Fitting a nanobody to a thioesterase-like domain

A β-sheet face that mixes small hydrophobic side chains with acidic ones poses a chemical problem: a binder must cover the greasy patches without leaving charged groups buried and unpartnered. Here that face belongs to a fluoroacetyl-CoA-specific thioesterase-like domain-containing protein from Halobacteriales, and the binder is a nanobody.

Target sequence: MDLSHLAEERIAGTREFTVERRHTTTVFGEQTDPPGLPAAADSTPDEHLHVLGSPHLLAACEFVGRESLHGHLPDGTGTVGEHADLTHRRPAPEGTRLRVETVVVDTDGPRVHLDATAARLDGSDDSAGSDADPRPVGEVAMTFRVVERERFRTALD

Starting nanobody: QVQLVESGGGLVQAGGSLRLSCAASGYIFSYLAMGWFRQAPGKEREGVAAMATISGIPLYADSVKGRFTISRDKGKNTVYLQMDSLKPEDTATYYCAAGRLSLRAGRYEQWGQGTQVTVSS

This is the structural model for those sequences.
């Protein structure tokens, strides 16, 4: 499988979204359900702080990366996650606007390597403010493996 | 926003080596790439090497593959270009840049002042 055009073309993705309750975890109190379920319940009545959870930061980065590959992969293929190296730098409370950007940095056979950044917009699009300090939320180095539908389905048996 | 300062340029004989440094002040992870570009008199600025800032994966122009190596010191916000087996056609002003991963100058937003490299035959 030759995927070199993805890196040669610097396939990239970008998406802006708002942190919603379903994307958050609590800093204090107890989470009553396992990851992948509503995690925003707050067992401490005086602490109503809900911030973006690391699993959802990763999910957002993977979504943007996967979305950027749409229309660029061979017919009859899809992607599965293989590796991710996540750094969560700064909390993003519920209501924070984020920009996630991805770029294909390399390919290796069926593997696609991407870099992803997530940063706060803070209600300001003033990138012309030369002294504006970037507000990073995190970054991910991630690898997808491109799989053929029929071979992948057979291996699940 | 980052400020970029190149150093390490100079005069060297063909076949020799130089190591360029780019000191970045500010937060480089806001950019997806750091790159090295060069411009000889009367020519367009061309990409030499770039590095994905997060994964560290390098990209090289065909004309320098096997001779030049881009690297980074994670602890110091410094990007390097090791230039070996230098040729007279490598003579140029070399610029460090921050932007998006590419060898195309238009993808880069922040630029250093440049450092001169002269390779004598």
């Amino acid at each position: 499988m030759d995927l070199s055009h993805l890196a040669e073309e610097r396939i990239a993705g970008t998406r802006e979204f708002t942190v919603e309750r379903r994307h958050t975890t609590t800093v204090f109190g107890e989470q009553t359900d396992p990851p992948g379920l509503p995690a925003a319940a707050d067992s401490t009545p005086d602490e109503h702080l809900h911030v973006l959870g690391s699993p959802h930061l990763l999910a957002a980065c993977e979504f943007v990366g996967r979305e950027s590959l749409h229309g660029h992969l061979p017919d009859g293929t899809g992607t599965v996650g293989e590796h991710a190296d996540l750094t969560h730098r700064r909390p993003a409370p519920e209501g924070t606007r984020l920009r996630v950007e991805t770029v294909v940095v390399d390919t290796d056979g069926p593997r696609v390597h991407l870099d992803a950044t997530a940063a706060r917009l803070d209600g300001s699009d003033d990138s012309a403010g030369s002294d504006a300090d970037p507000r990073p939320v995190g970054e991910v180095a991630m690898t997808f493996r491109v799989v053929e539908r029929e071979r992948f389905r057979t291996a699940l048996d | 926003q980052v400020q970029l300062v190149e150093s390490g340029g100079g005069l060297v004989q063909a076949g020799g080596s130089l190591r360029l440094s780019c000191a970045a002040s500010g937060y480089i992870f806001s950019y997806l790439a750091m790159g090295w570009f060069r411009q000889a008199p009367g020519k367009e600025r061309e990409g030499v090497a770039a590095m994905a800032t997060i994964s560290g994966i390098p990209l090289y122009a065909d004309s320098v593959k096997g001779r030049f190596t881009i690297s980074r010191d994670k602890g110091k916000n410094t990007v390097y270009l090791q230039m070996d087996s230098l040729k007279p056609e490598d003579t140029a002003t070399y610029y460090c840049a921050a932007g998006r991963l590419s060898l195309r100058a238009g993808r880069y937003e922040q630029w250093g002042q440049g450092t001169q490299v002269t390779v004598s035959s």

Every structure here, and every verdict on binding, comes from computation rather than measurement. Residues are numbered sequentially along each chain, without an antibody numbering scheme. Swaps are always in the nanobody, and each mutant is built from and compared with the incumbent, the best design so far.

1. One mutant has glutamate in place of Tyr27, which rests on target Pro136 from CDR1, and proline in place of Ser55, which hydrogen-bonds to target Asp115 from CDR2. Does it hold on as well as before? Prediction: no, far less well. No reliable pose emerges. Proline lacks both a hydroxyl and a backbone NH, and glutamate brings charge to an acidic surface, so either could be responsible.

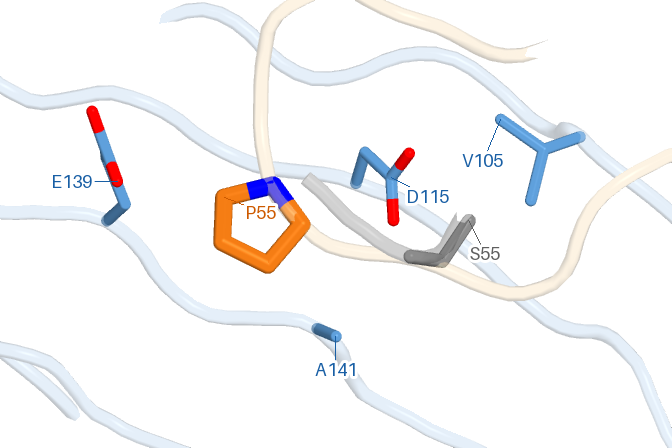
Proline in place of Ser55 near target Val105, Asp115, Glu139 and Ala141, with the old side chain gray, the new one orange and target residues blue. Each close-up shows one of several predicted models, with close polar atoms joined by dashes; only those that persist from model to model count as bonds in the text.

2. Ile57 in CDR2 lies against target Val105 and Asp106. With leucine in place of Ile57, would binding get stronger? Prediction: no, it would weaken. The mutant cannot be placed with confidence. Since the two residues are isomers, the position of the branch may matter more than greasiness.

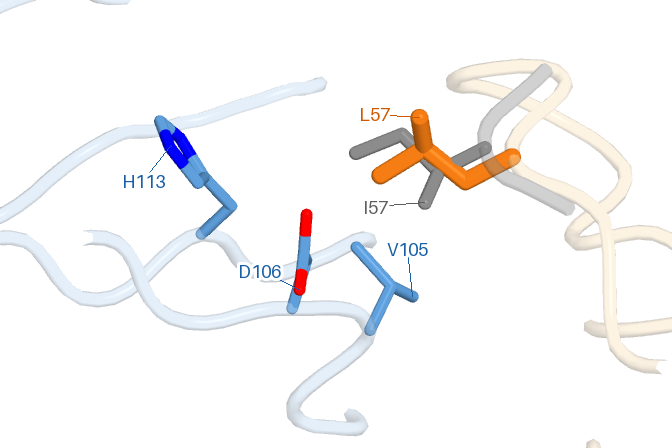
Leucine in place of Ile57, with target Val105, Asp106 and His113.

3. Ala52 in CDR2 touches target Val105. Can a mutant with valine in place of Ala52 out-bind the incumbent? Prediction: no, it falls far short. No dependable complex forms, perhaps because two extra methyl groups overfill a snug space.

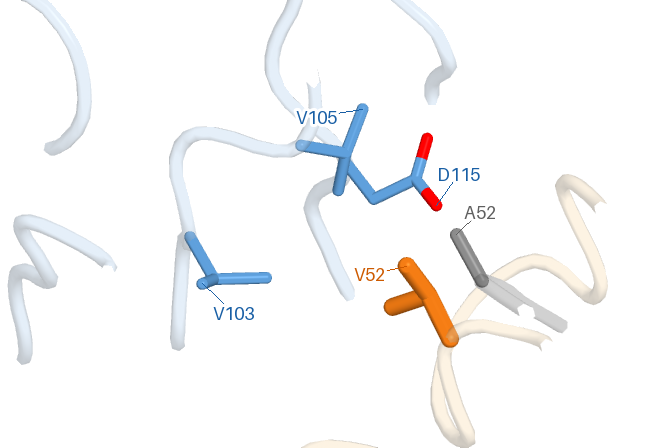
Valine in place of Ala52, with target Val103, Val105 and Asp115.

4. Ser55 hydrogen-bonds to target Asp115 through both backbone and side chain. How does binding shift, if at all, with alanine in place of Ser55? Prediction: it shifts sharply downward. The pose becomes uncertain. This swap removes only the hydroxyl, which suggests that the carboxylate needs that partner.

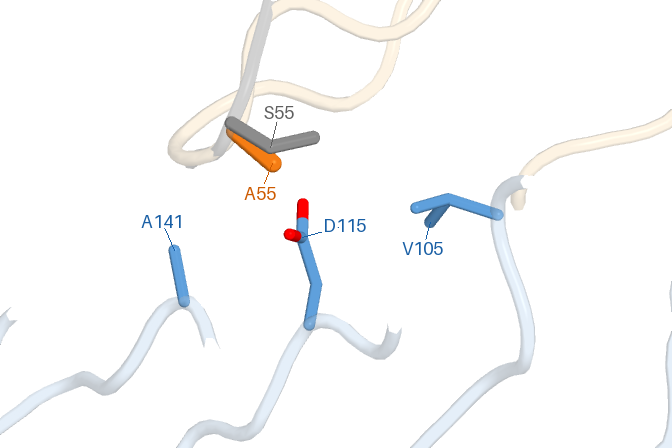
Alanine in place of Ser55, laid onto the incumbent's pose beside target Val105, Asp115 and Ala141.

5. Leu32 in CDR1 sits on target Val103 and Thr117. Is binding diminished with phenylalanine in place of Leu32? Prediction: no, it is enhanced. The ring keeps both contacts and reaches target Glu101 and Asp115, probably because a broad, flat side chain covers the sheet more fully. Binder Ile54 also gains target Val140, and binder Ile57 gains target His113. This mutant becomes the incumbent.

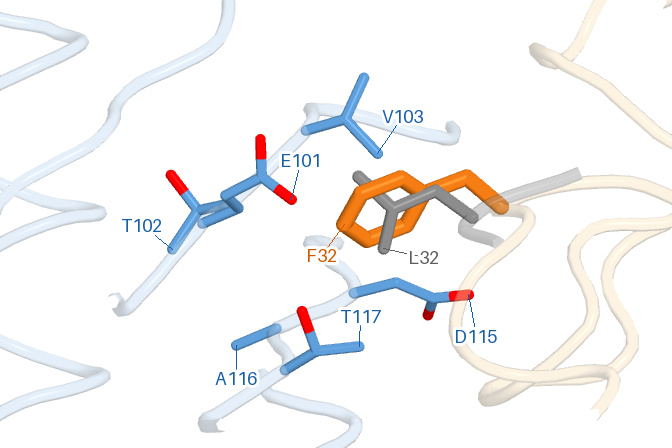
Phenylalanine in place of Leu32, with target Glu101, Val103, Asp115 and Thr117.

6. In the incumbent, Tyr27 leans on target Pro134 and Pro136 and hydrogen-bonds to target Glu139. Is leucine in place of Tyr27 worth pursuing? Prediction: no, it binds worse. Of those partners only Pro136 remains, and binder Ile54 loses target Val140. Tyrosine seems to do two jobs, offering a ring to the prolines and a hydroxyl to the acid.

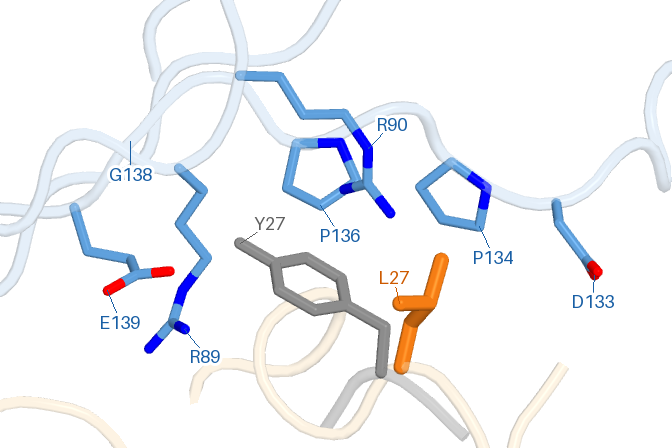
Leucine in place of Tyr27, with target Pro134, Pro136 and Glu139.

7. Leu59 in CDR2 only grazes target Arg10. With phenylalanine in place of Leu59, does the nanobody hold on as well as before? Prediction: yes, and even better. The ring settles against Arg10, and binder Leu101 picks up target Val103. Aromatic faces pair well with arginine, which may explain the gain. The swap joins Phe32 in the incumbent.

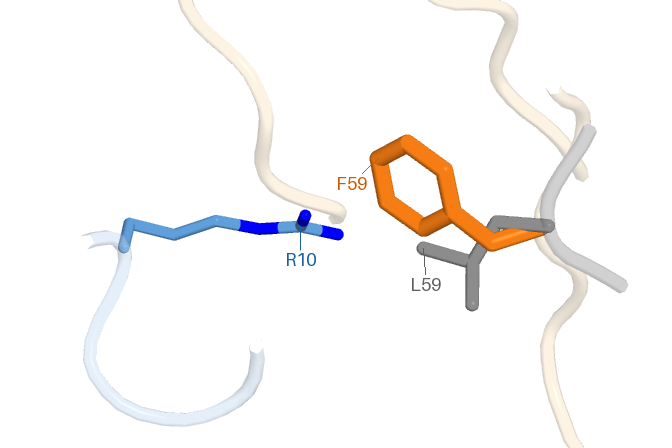
Phenylalanine in place of Leu59, with target Arg10.

8. Phe32 now covers target Glu101, Thr102, Val103, Asp115 and Thr117. With tryptophan in place of Phe32, would binding get stronger? Prediction: no, it would weaken greatly. There is no trustworthy pose to inspect, though the larger ring may be crowded among its present neighbors.

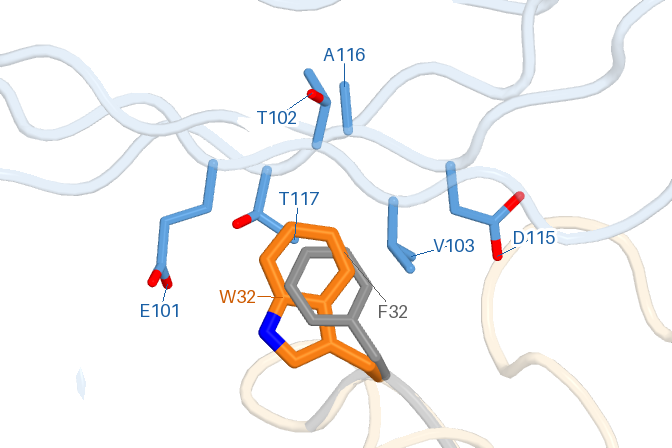
Tryptophan in place of Phe32, laid onto the incumbent's pose over target Glu101, Val103, Asp115 and Thr117.

9. Tyr27 still meets target Pro134, Pro136 and Glu139. Can a mutant with arginine in place of Tyr27 out-bind the incumbent? Prediction: no, it falls well short. No convincing pose is found. Arginine could in principle pair with Glu139, but it lacks the aromatic ring and may be repelled by nearby target Arg89 and Arg90.

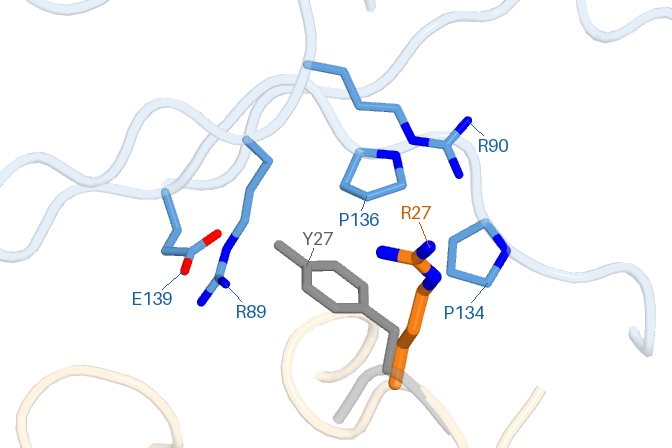
Arginine in place of Tyr27, laid onto the incumbent's pose near target Arg89, Arg90, Pro134, Pro136 and Glu139.

10. Ser55 bonds to target Asp115, and Phe59 lies against target Arg10. How does binding shift with valine in place of Ser55 and glycine in place of Phe59? Prediction: it drops steeply. The complex is left undefined. A hydroxyl and a ring disappear together, so the blame cannot be divided, although mutant 4 suggests that losing the hydroxyl could suffice.

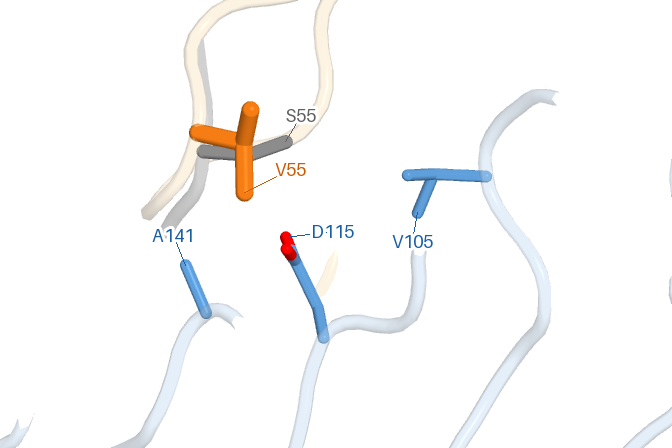
Valine in place of Ser55, laid onto the incumbent's pose beside target Val105, Asp115 and Ala141.

11. Ile54 in CDR2 makes a backbone hydrogen bond to target Asp115 and nestles among that residue, Glu139, Val140 and Ala141. Is binding diminished with phenylalanine in place of Ile54? Prediction: yes, severely. The model offers no firm placement. A rigid ring probably fits this spot poorly and could push the loop away from Asp115.

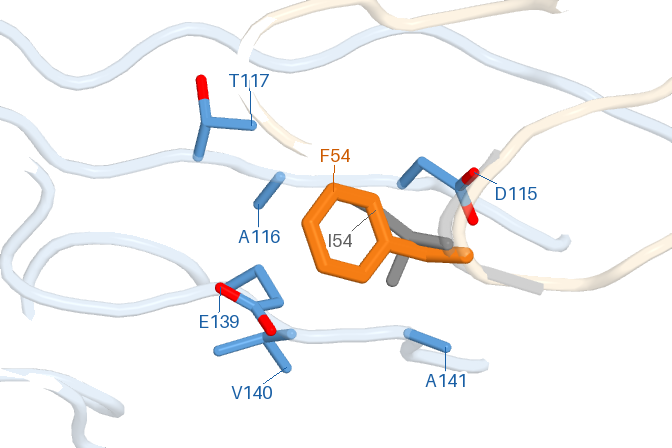
Phenylalanine in place of Ile54, laid onto the incumbent's pose among target Asp115, Glu139, Val140 and Ala141.

12. Phe32 spans the strands bearing target Val103 and Thr117, while binder Leu101 in CDR3 touches target Arg10, Val103 and Val105. Is a mutant with tryptophan in place of Phe32 and valine in place of Leu101 worth pursuing? Prediction: yes, it binds better. Trp32 keeps the old ring's contacts and adds target Ala116. Val101 leaves both target valines but stays on Arg10 and gains a backbone hydrogen bond to it, while binder Phe59 loses that arginine.

Tryptophan alone fares badly in mutant 8, so the shorter side chain at 101 may make room for it. Valine is never tested alone. Both swaps enter the incumbent.

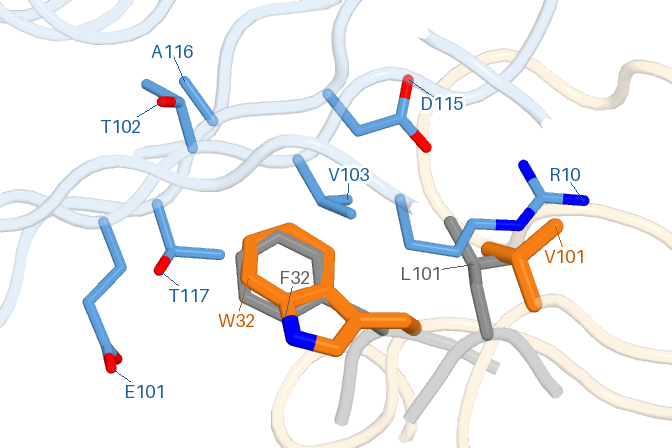
Tryptophan in place of Phe32 and valine in place of Leu101, with target Arg10, Glu101, Val103, Asp115, Ala116 and Thr117.

13. Trp32 stretches across target Glu101 to Val103 and Asp115 to Thr117. With methionine in place of Trp32, does the nanobody hold on as well as before? Prediction: no, less well. Methionine keeps only Val103, Asp115 and Thr117, and binder Val101 loses its hydrogen bond to target Arg10. Binder Phe59 regains Arg10, Val101 reaches target Val103, and binder Arg100 forms a salt bridge with target Glu101, but these apparently cannot replace the ring's coverage.

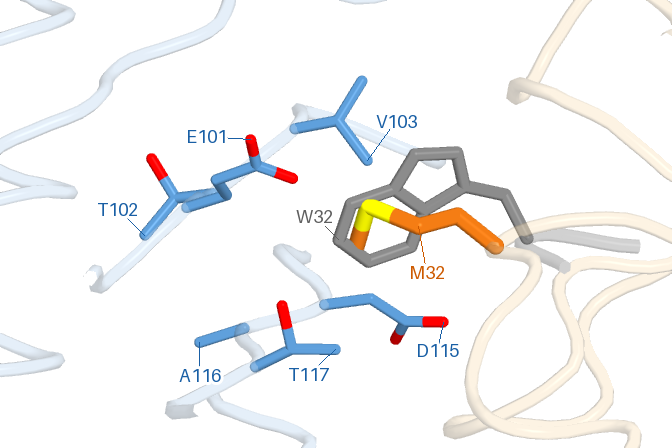
Methionine in place of Trp32, with target Glu101, Val103, Asp115 and Thr117.

14. Trp32 still covers those two target strands. With asparagine in place of Trp32, would binding get stronger? Prediction: no, it would become much weaker. Asparagine touches only target Val103, although binder Tyr27 gains target Arg89. A short polar side chain likely leaves too much of the patch uncovered.

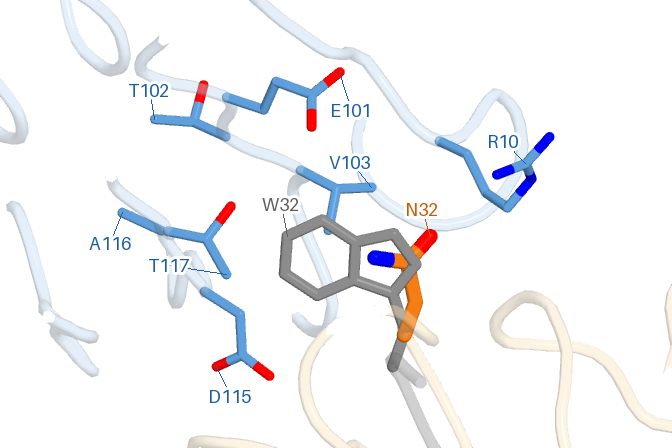
Asparagine in place of Trp32, with target Glu101, Val103, Asp115 and Thr117.

15. Ser55 retains its hydrogen bonds to target Asp115. Can a mutant with aspartate in place of Ser55 out-bind the incumbent? Prediction: no, it falls far behind. No credible pose results. The swap replaces a hydrogen-bond donor with a negative charge beside another carboxylate, so repulsion is a likely cause.

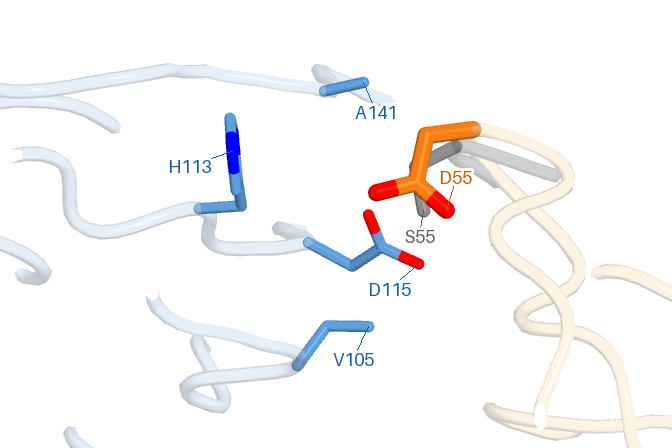
Aspartate in place of Ser55, laid onto the incumbent's pose near target Val105, His113, Asp115 and Ala141.

16. Arg100 in CDR3 forms a salt bridge with target Glu101 in the starting design but has no lasting target contact in the incumbent. How does binding shift with aspartate in place of Arg100? Prediction: it shifts upward. Aspartate has no stable partner on the target either, so the contacts do not explain the gain; an effect on loop shape is one possibility. The swap is carried forward.

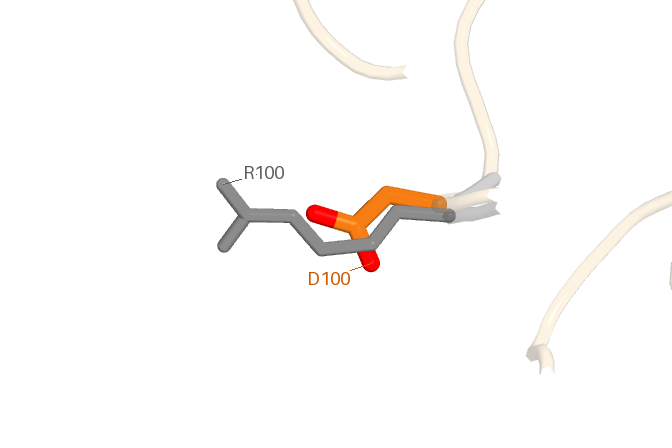
Aspartate in place of Arg100, with no target residue close enough to be drawn.

17. Phe29 in CDR1 rests against target Glu139. Is binding diminished with tryptophan in place of Phe29? Prediction: yes, greatly. The new ring meets target Arg89 instead. Binder Tyr27 loses its packing against Glu139 and binder Ile54 loses target Val140, while binder Phe59 gains target Val105. The extra bulk seems to unsettle this edge of the interface.

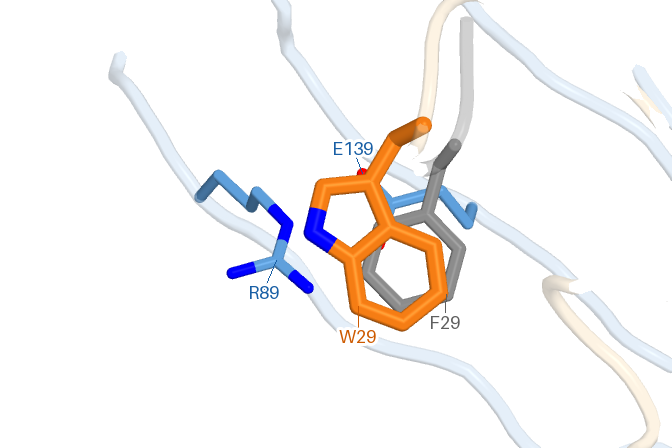
Tryptophan in place of Phe29, with target Arg89 and Glu139.

18. Ala52 still presses its methyl group against target Val105. Is glycine in place of Ala52 worth pursuing? Prediction: no, it binds far worse. Glycine merely brushes target Val105 and Asp115. Binder Val101 gains Val105, but binder Phe59 loses its contact with target Asp106. Taken with mutant 3, this suggests a space sized for a single methyl group.

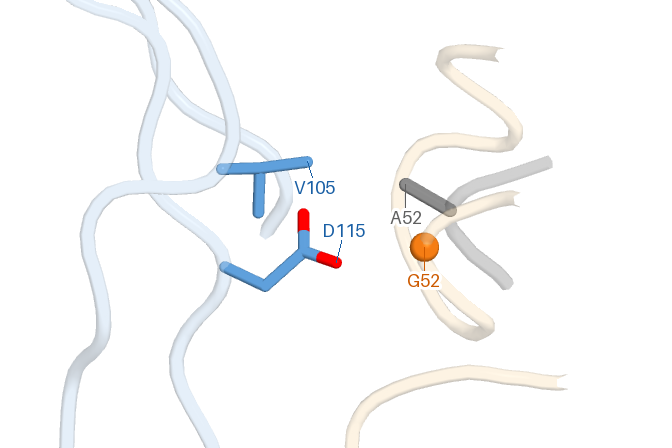
Glycine in place of Ala52, with target Val105 and Asp115.

The best design overall is mutant 16, which differs from the start by Trp32, Phe59, Asp100 and Val101. It is predicted to bind far better than the starting nanobody, and its interface is modelled with confidence.

Final nanobody: QVQLVESGGGLVQAGGSLRLSCAASGYIFSYWAMGWFRQAPGKEREGVAAMATISGIPFYADSVKGRFTISRDKGKNTVYLQMDSLKPEDTATYYCAAGDVSLRAGRYEQWGQGTQVTVSS

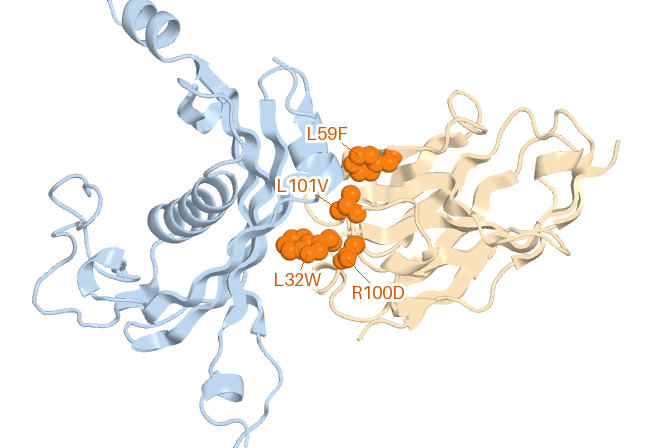
The whole final complex, with the target pale blue, the binder pale orange and the side chains that differ from the start as orange spheres.

What does this target want from a binder? The predictions favor a broad aromatic side chain at binder position 32, over the strands carrying target Val103 and Thr117. Phenylalanine serves beside binder Leu101, whereas tryptophan is favored only when paired with Val101, whose backbone bonds to target Arg10. In CDR2 they favor hydrogen bonds to target Asp115 from Ser55 and the backbone of Ile54, a lone methyl from Ala52 against target Val105, and isoleucine at 54 and 57.

Around that core, they favor binder Tyr27 and Phe29 beside target Glu139, and phenylalanine at 59, which ends up against target Asp106. Aspartate is preferred to arginine at binder position 100, for no visible reason. The changes they disfavor are losing the hydroxyl or adding an acid at 55, enlarging 29 or 54, resizing 52 in either direction, moving the branch at 57, and giving up the ring at 27 or 32.